# Mutating a minibinder against a bacterial histidine phosphatase family protein

The binder covers a surface near the C-terminus of its target, a bacterial histidine phosphatase family protein. There a strand leads into a short, leucine-bearing helix and a trailing loop, with arginines from an earlier helix alongside. All structures and outcomes here are model predictions, untested by experiment.

Target sequence: MDRLTTFFFLRHAEAANPDVYHGAESDVSLGPRGIEQAERVAQFLAEKKITRLVSSGMKRARETALRIAAACNLEIEIQPRLHERRVGTLSGTVNNLPDGPWRKTLNRWQAGEINFAPEGSESFADIRNRVVPIWEDLAARHAGERVAVVAHGTVLKVLYLTLLPEWSVSDWDKMGVIPNVGVTEFNGEGKTWKAECLNLIPPKVLLARPPVD

Starting 92-residue minibinder: KKRKAPSAGPLPNGAMNPEDEADALEILAEMQEIHEAGFSVGPDRMKELFKELYAILKGEGFTLKELLDILRLAMQASPEAMEFFRELLASL

Predicted starting complex, target first:
Amino acid sequence: MDRLTTFFFLRHAEAANPDVYHGAESDVSLGPRGIEQAERVAQFLAEKKITRLVSSGMKRARETALRIAAACNLEIEIQPRLHERRVGTLSGTVNNLPDGPWRKTLNRWQAGEINFAPEGSESFADIRNRVVPIWEDLAARHAGERVAVVAHGTVLKVLYLTLLPEWSVSDWDKMGVIPNVGVTEFNGEGKTWKAECLNLIPPKVLLARPPVD
Amino acid sequence: KKRKAPSAGPLPNGAMNPEDEADALEILAEMQEIHEAGFSVGPDRMKELFKELYAILKGEGFTLKELLDILRLAMQASPEAMEFFRELLASL
């Protein structure tokens, strides 16, 4: 068969203080469960014949990618503009508030208002315009290769909803939360791309627990 | 497959017994395959797998919350899957 390009996208492993919102404004490290998740997903990816490894510049993504790099014997290409959504004053706050600013923003995006953003934060369109060109450059430069990309939940969801033809912004809630180290496999070439799996957490990762102290 | 009740509990350092871990990994992988194929493909098999996984993880000291969190992630937070597992759990 011809040289299809394969991407393995994943959200970084669990950060420290996982119950609060960490946007681009917060450069936190992995927590202890996140370190275990990163090591286990790296072993899974080591079996996938990865030839390129890309990460955002944020600490939690780089620390996840470091374990993958070691397991796959690869260098990490840093893409600083793959950082998480800027969320303004929401960074460091408790997430998942049912009537909070984030829920209201998501409702407007799903209704087609993709340029809406609270002050200091990025809209769906802002993220798309930042991330899609990076994706296009990676797909062109690494055509025919098997590329792992470590990034962030909102960034990846915007990318998936934009690139996969069966999905759109109105499906934001249907796609669900992008799990830490959930692996999405894209295969394709040119403008034709298909997800072989979406947000799959390998069984080894599901059993990850922090060490008992 | 010859999945049996767990043979031992966790190791002294709290890590899972290797045989229990191997069994749990096989069970989770099969549950994910059934989920991807649609629950209508094998609801009776999913029930068997849940009961086996529950017994292993309970014997390894996982809390009920940890078990449900594992299943939520494995089933990609499917509301139908989580309701199915909650009903099975209530019947135990």
């Amino acid at each position: 068969m011809d040289r299809l390009t394969t991407f393995f996208f994943l959200r970084h492993a669990e950060a420290a203080n996982p119950d609060v919102y960490h946007g681009a404004e917060s450069d936190v490290s992995l927590g202890p469960r996140g370190i275990e998740q990163a090591e286990r997903v790296a072993q899974f990816l080591a079996e996938k014949k990865i030839t390129r490894l890309v990460s955002s510049g944020m600490k939690r993504a780089r620390e996840t990618a470091l374990r993958i790099a070691a397991a796959c014997n690869l260098e990490i290409e840093i893409q600083p503009r793959l950082h998480e959504r800027r969320v303004g004053t929401l960074s460091g706050t408790v997430n998942n508030l049912p009537d909070g600013p984030w829920r209201k923003t998501l409702n407007r995006w799903q209704a087609g208002e993709i340029n809406f953003a609270p002050e200091g934060s990025e809209s769906f369109a802002d993220i798309r315009n930042r991330v899609v060109p990076i994706w296009e450059d990676l797909a062109a430069r690494h055509a025919g290769e098997r590329v792992a990309v470590v990034a962030h939940g909102t960034v990846l969801k915007v990318l998936y909803l934009t690139l996969l033809p069966e999905w759109s912004v109105s499906d934001w809630d249907k796609m669900g939360v992008i799990p830490n180290v959930g692996v999405t496999e894209f295969n394709g070439e040119g403008k034709t791309w298909k997800a072989e799996c979406l947000n799959l957490i390998p069984p080894k990762v599901l059993l990850a627990r922090p060490p008992v102290d | 497959k010859k999945r049996k009740a767990p043979s031992a509990g966790p190791l002294p350092n709290g890590a899972m017994n290797p045989e229990d871990e191997a069994d749990a990994l096989e069970i989770l992988a099969e549950m994910q395959e059934i989920h991807e194929a649609g629950f209508s493909v094998g609801p009776d098999r999913m029930k068997e797998l849940f009961k086996e996984l529950y017994a292993i993880l309970k014997g390894e000291g996982f809390t009920l919350k940890e078990l449900l969190d594992i299943l939520r992630l494995a089933m990609q937070a499917s509301p139908e899957a989580m309701e199915f597992f909650r009903e099975l759990l209530a019947s135990l």

Every mutation is in the binder, and each candidate is compared with the parent, meaning the best design so far.

## 1. p.Glu66Asp

The p.Glu66Asp candidate ranks lower than the parent. Glu66, in binder helix 3, forms a salt bridge with target Arg209. Aspartate keeps the charge but loses the bridge, probably because it is a methylene shorter. A new backbone hydrogen bond between binder Glu60 and that arginine apparently does not compensate.

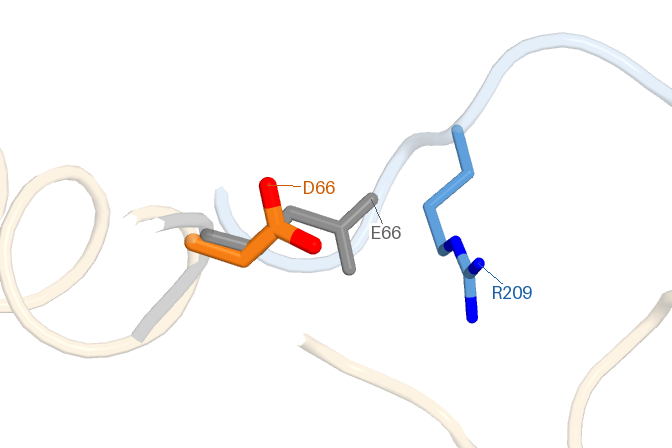
The p.Glu66Asp mutation beside target Arg209, with the old side chain gray, the new one orange and the target blue. The close-ups each come from a single predicted structure, whose polar contacts are dashed; the text follows the consensus of the predictions, so the two can differ.

## 2. p.Gln32Leu, p.Phe62Tyr, p.Ile70Phe, p.Gln76His

Together, p.Gln32Leu, p.Phe62Tyr, p.Ile70Phe and p.Gln76His rank far lower. In the parent, Gln32 and Gln76 hydrogen-bond to the target backbone at Ile201 and Leu198, while Phe62 and Ile70 rest against target Arg209 and Leu206, respectively. The candidate cannot be placed reliably, and no single mutation can be blamed from this result.

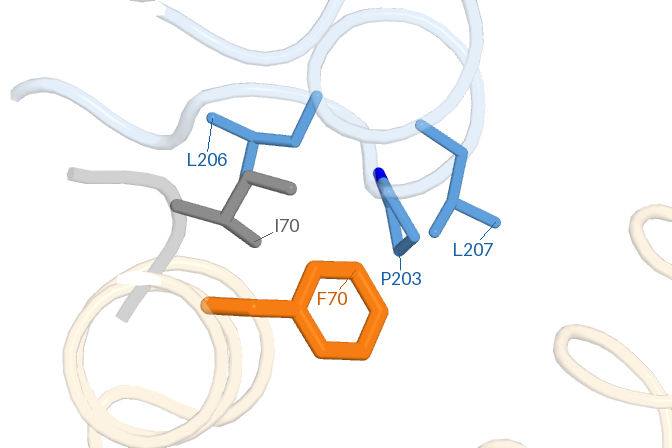
The p.Ile70Phe mutation with target Pro203, Leu206 and Leu207.

## 3. p.Gly14Tyr

With p.Gly14Tyr, the design ranks lower. The binder's loop glycine only grazes target Val212, whereas tyrosine lies against target Pro211 and makes a backbone-to-backbone hydrogen bond with Arg209. The pose shifts, however, and despite other new contacts, binder Leu28 leaves target Pro203, Leu206 and Leu207. That lost hydrophobic packing may outweigh the gains.

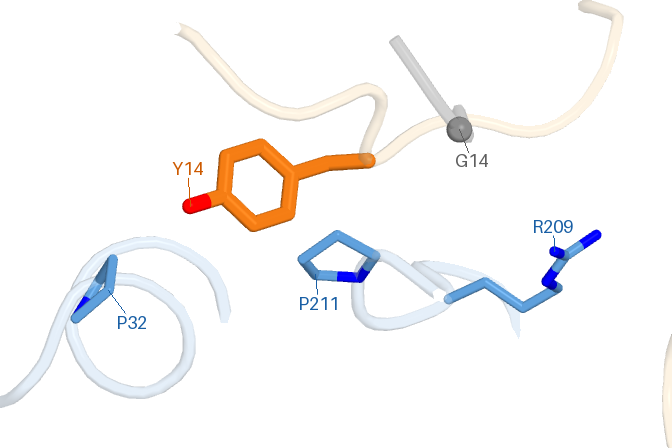
The p.Gly14Tyr mutation with target Pro32, Arg209 and Pro211, the old binder overlaid on the new pose.

## 4. p.Gln76Ile

A lower rank follows p.Gln76Ile. From a binder loop, Gln76 hydrogen-bonds to the backbone of target Leu198. Isoleucine has no polar side-chain group and finds no lasting contact, suggesting that this stretch of strand is better met by a hydrogen-bonding partner.

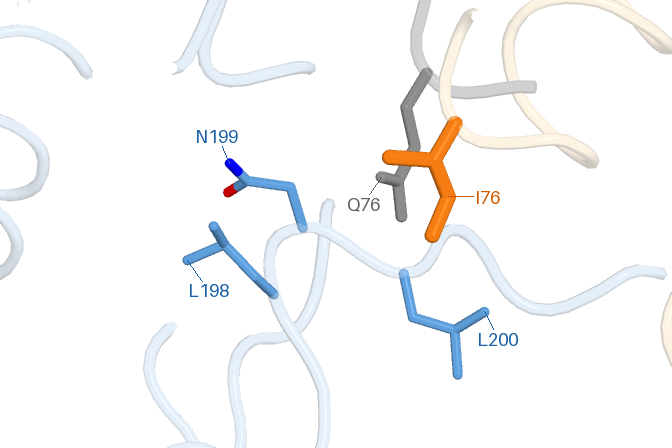
The p.Gln76Ile mutation near target Leu198, Asn199 and Leu200.

## 5. p.Ala90Glu

The rank is essentially unchanged by p.Ala90Glu, so the parent stays. Neither residue at this helix 4 position engages the target steadily. Contacts elsewhere rearrange, perhaps offsetting each other: for example, target Ile201 loses its hydrogen bond with binder Gln32 but gains one with the backbone of binder Leu73.

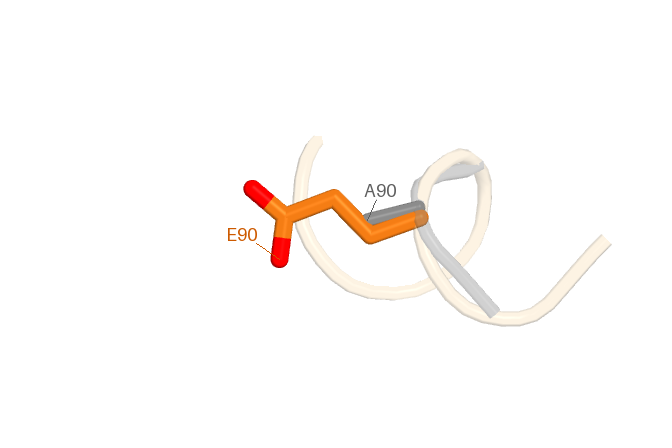
The p.Ala90Glu mutation, with the old binder overlaid on the new pose and no target residue near enough to draw.

## 6. p.Phe62Trp

The p.Phe62Trp candidate ranks higher and becomes the parent. Phenylalanine in this binder loop leans on target Arg209, and tryptophan keeps that contact while also reaching target Leu207. The larger indole ring plausibly helps by covering more nonpolar surface.

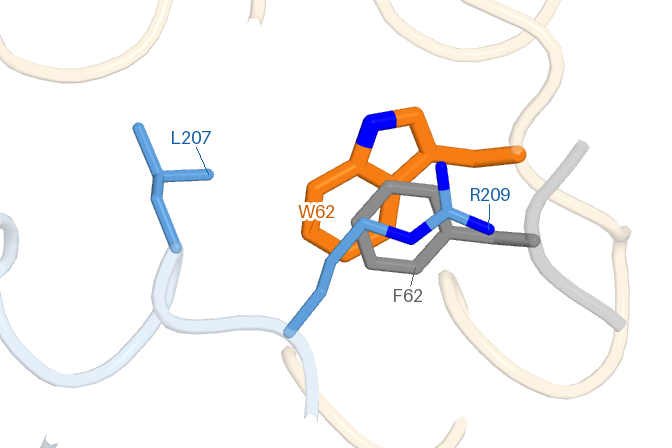
The p.Phe62Trp mutation beside target Leu207 and Arg209.

## 7. p.Leu25Val

With p.Leu25Val, the design ranks higher, and the mutation is carried forward. In binder helix 1, valine retains leucine's packing against target Pro203 and Lys204 but gives up Leu207. Binder Gln32 also stops packing against target Leu200. A compact side chain may fit more easily, but the contacts alone do not explain the gain.

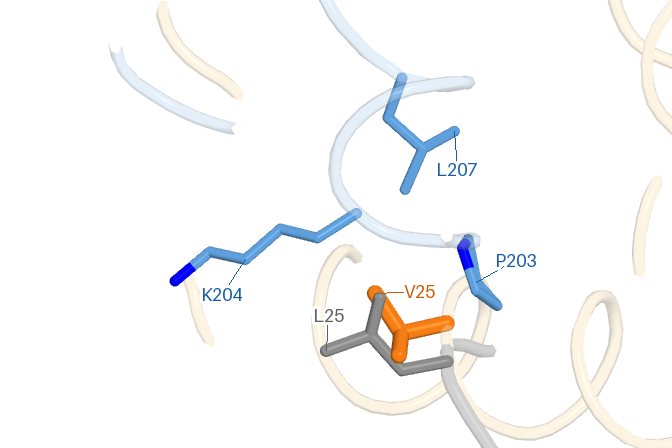
The p.Leu25Val mutation with target Pro203, Lys204 and Leu207.

## 8. p.Val25Glu, p.Ala55Pro, p.Trp62Phe, p.Leu73Asp

Combining p.Val25Glu, p.Ala55Pro, p.Trp62Phe and p.Leu73Asp leaves the rank about level, and the parent is retained. Binder Glu25 and Asp73 keep their predecessors' packing and add salt bridges to target Lys204 and Arg33, respectively. Binder Glu60 and Gly61 gain backbone hydrogen bonds with target Arg209.

Against that, binder Phe62 no longer reaches target Leu207, and Pro55, which has no stable target contact, could strain binder helix 2. Gains and costs may cancel.

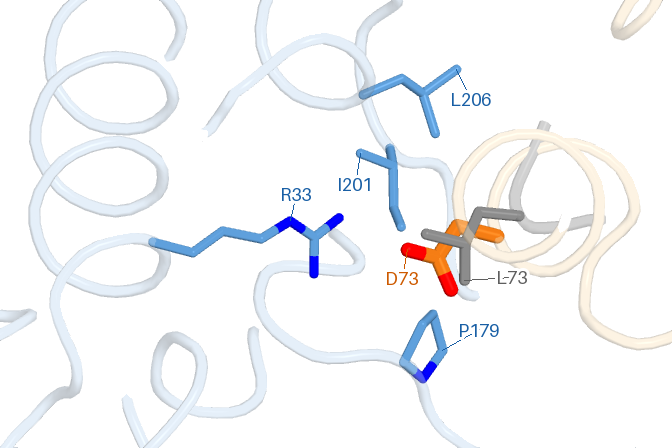
The p.Leu73Asp mutation among target Arg33, Pro179, Ile201 and Leu206.

## 9. p.Gln32Leu, p.Glu60Lys, p.Gly61Ala, p.Glu66Ile

The candidate carrying p.Gln32Leu, p.Glu60Lys, p.Gly61Ala and p.Glu66Ile ranks far lower. No dependable pose emerges, so any explanation is tentative. Leucine cannot make binder Gln32's hydrogen bond to target Ile201, nor can isoleucine make Glu66's salt bridge to target Arg209. Binder positions 60 and 61 skirt that arginine in the parent, so lysine there might add repulsion.

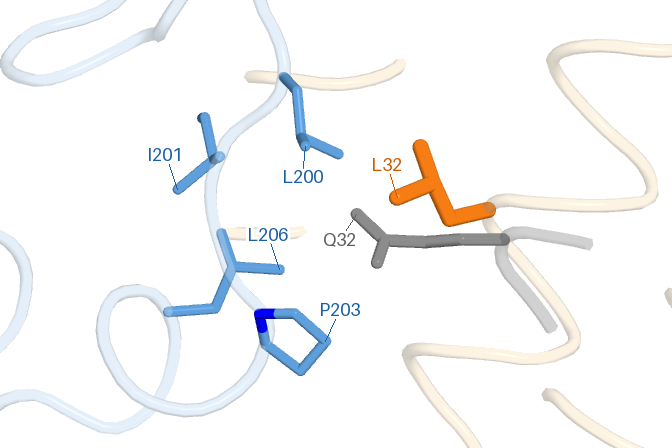
The p.Gln32Leu mutation near target Leu200, Ile201, Pro203 and Leu206.

## 10. p.Ile70Phe

On its own, p.Ile70Phe ranks far lower. Ile70, in binder helix 3, sits against target Leu206, and with phenylalanine the complex has no convincing arrangement. The rigid ring is probably too bulky here. This mutation could account for candidate 2's result, although that had a different parent.

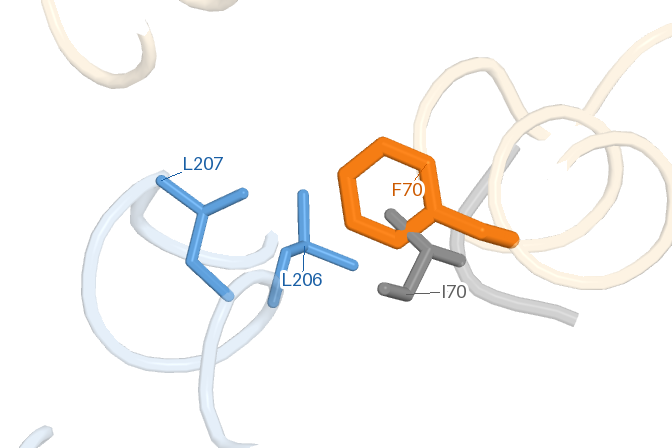
The p.Ile70Phe mutation beside target Leu206 and Leu207.

## 11. p.Ser7Ala, p.Gly42Asp, p.Gly61Glu, p.Leu73Asp

The set p.Ser7Ala, p.Gly42Asp, p.Gly61Glu and p.Leu73Asp ranks higher, and all four pass into the new parent. In binder helix 3, Asp73 keeps leucine's packing against target Ile201 and adds a salt bridge to target Arg33. The other new residues lie in loops without persistent target contacts, and binder Leu28 loses its packing against target Pro203.

The salt bridge is a plausible contributor, but p.Leu73Asp is not tested alone, and it also appears in candidate 8, which only ties.

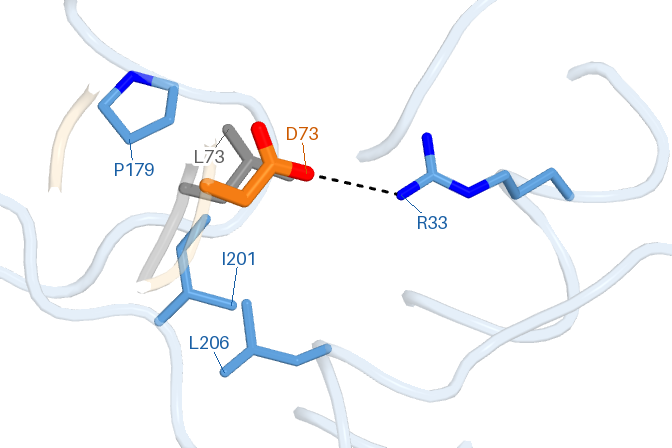
The p.Leu73Asp mutation with target Arg33, Pro179, Ile201 and Leu206.

## 12. p.Gln32Ser

The design ranks lower with p.Gln32Ser. Glutamine extends from binder helix 1 to hydrogen-bond with the backbone of target Ile201. Serine is also polar but holds no contact, presumably because it cannot span the gap.

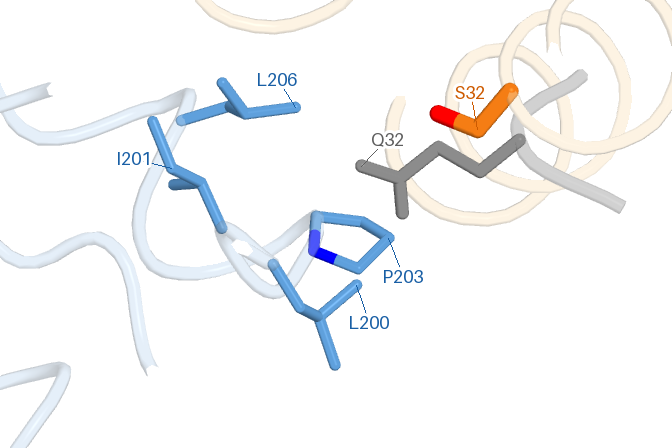
The p.Gln32Ser mutation near target Leu200, Ile201, Pro203 and Leu206.

## 13. p.Glu21Arg

The charge reversal p.Glu21Arg ranks far lower. Glu21, in binder helix 1, forms a salt bridge with target Arg40, whereas arginine merely brushes target Leu207. Replacing an attractive pair with like charges is the likely cause.

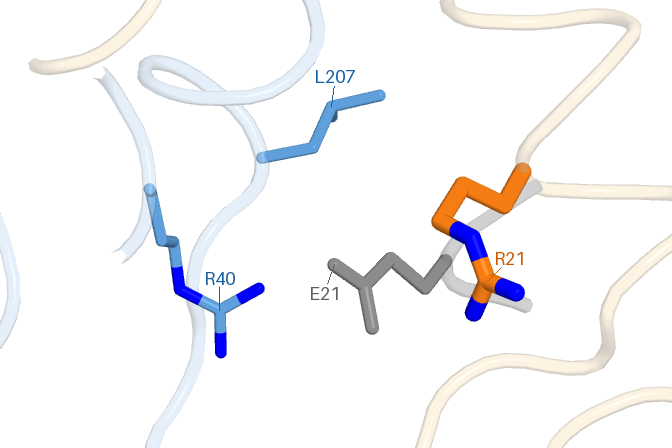
The p.Glu21Arg mutation with target Arg40 and Leu207.

## 14. p.Ala15Ile, p.Glu21Met, p.Glu66Phe, p.Ala74Ser

Made together, p.Ala15Ile, p.Glu21Met, p.Glu66Phe and p.Ala74Ser rank far lower. In the parent, Ala15 lightly touches target Val212, Ala74 nestles against target Leu206, and the glutamates pair with target Arg40 and Arg209. Removing both acids is a reasonable suspect, but the candidate has no trustworthy pose and the effects cannot be separated.

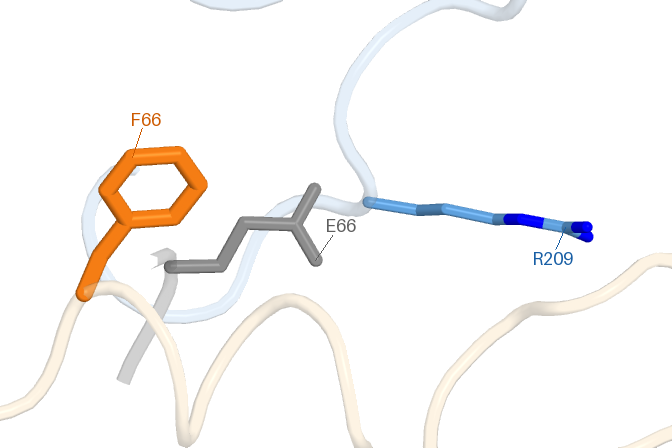
The p.Glu66Phe mutation beside target Arg209.

## 15. p.Gly14Phe, p.Ala24Gln, p.Val25Ile, p.Ile70Thr

With p.Gly14Phe, p.Ala24Gln, p.Val25Ile and p.Ile70Thr, the candidate ranks far lower. The parent's Val25 meets target Pro203 and Lys204, while the other three positions make only glancing contacts. Larger side chains could crowd the interface, and threonine could bring a hydroxyl near target Leu206 and Leu207, but the pose is too uncertain to tell.

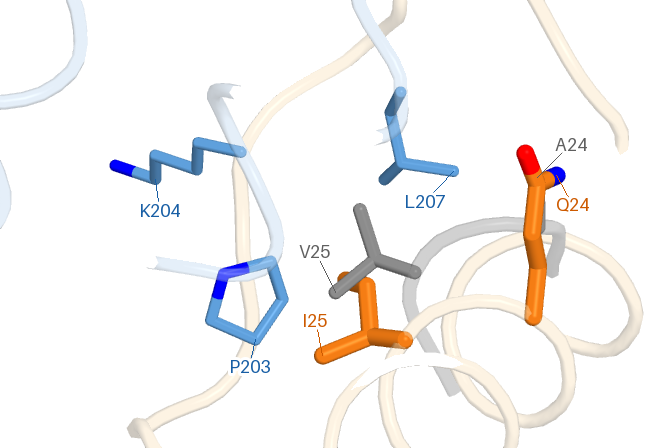
The p.Val25Ile and p.Ala24Gln mutations with target Pro203, Lys204 and Leu207.

## 16. p.Gln32Asn

The p.Gln32Asn candidate ranks lower. Asparagine keeps the amide but loses the hydrogen bond, only skimming target Leu200 and Ile201, although binder Ile70 gains packing against target Leu206. As with serine, insufficient reach seems to be the problem.

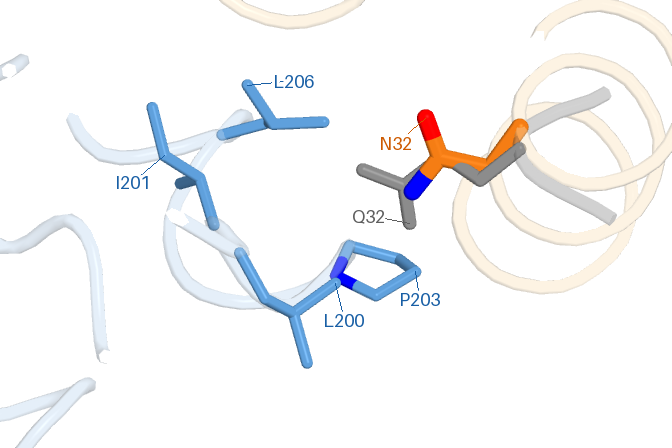
The p.Gln32Asn mutation near target Leu200, Ile201, Pro203 and Leu206.

## What this target wants from a binder

The best design is candidate 11, which ranks far higher than the start and has a confidently predicted interface. It carries p.Ser7Ala, p.Leu25Val, p.Gly42Asp, p.Gly61Glu, p.Phe62Trp and p.Leu73Asp.

Final sequence: KKRKAPAAGPLPNGAMNPEDEADAVEILAEMQEIHEAGFSVDPDRMKELFKELYAILKGEEWTLKELLDILRDAMQASPEAMEFFRELLASL

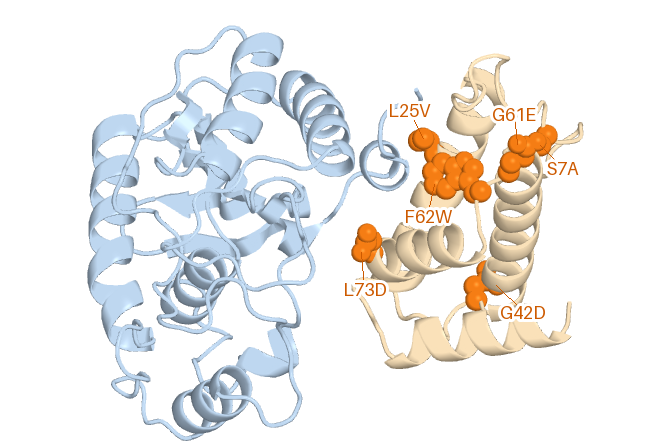
The final complex, with the target pale blue, the binder pale orange and side chains that differ from the start as orange spheres.

The predictions favor acidic binder residues facing the target's arginines: Glu21 for Arg40, Glu66 for Arg209 and, less certainly, Asp73 for Arg33. They also favor glutamine at binder positions 32 and 76, long and polar enough to hydrogen-bond with the target backbone at Ile201 and at Leu198 and Asn199, respectively.

Over the target helix from Pro203 to Leu207, the preferred binder side chains are nonpolar and closely sized: valine at 25, isoleucine at 70 and tryptophan at 62. Binder Leu28 and Ala74 also pack there, though neither is varied alone.

The changes to avoid, by these predictions, are shortening binder residues 32 or 66, or placing arginine at 21, phenylalanine at 70, isoleucine at 76 or tyrosine at 14.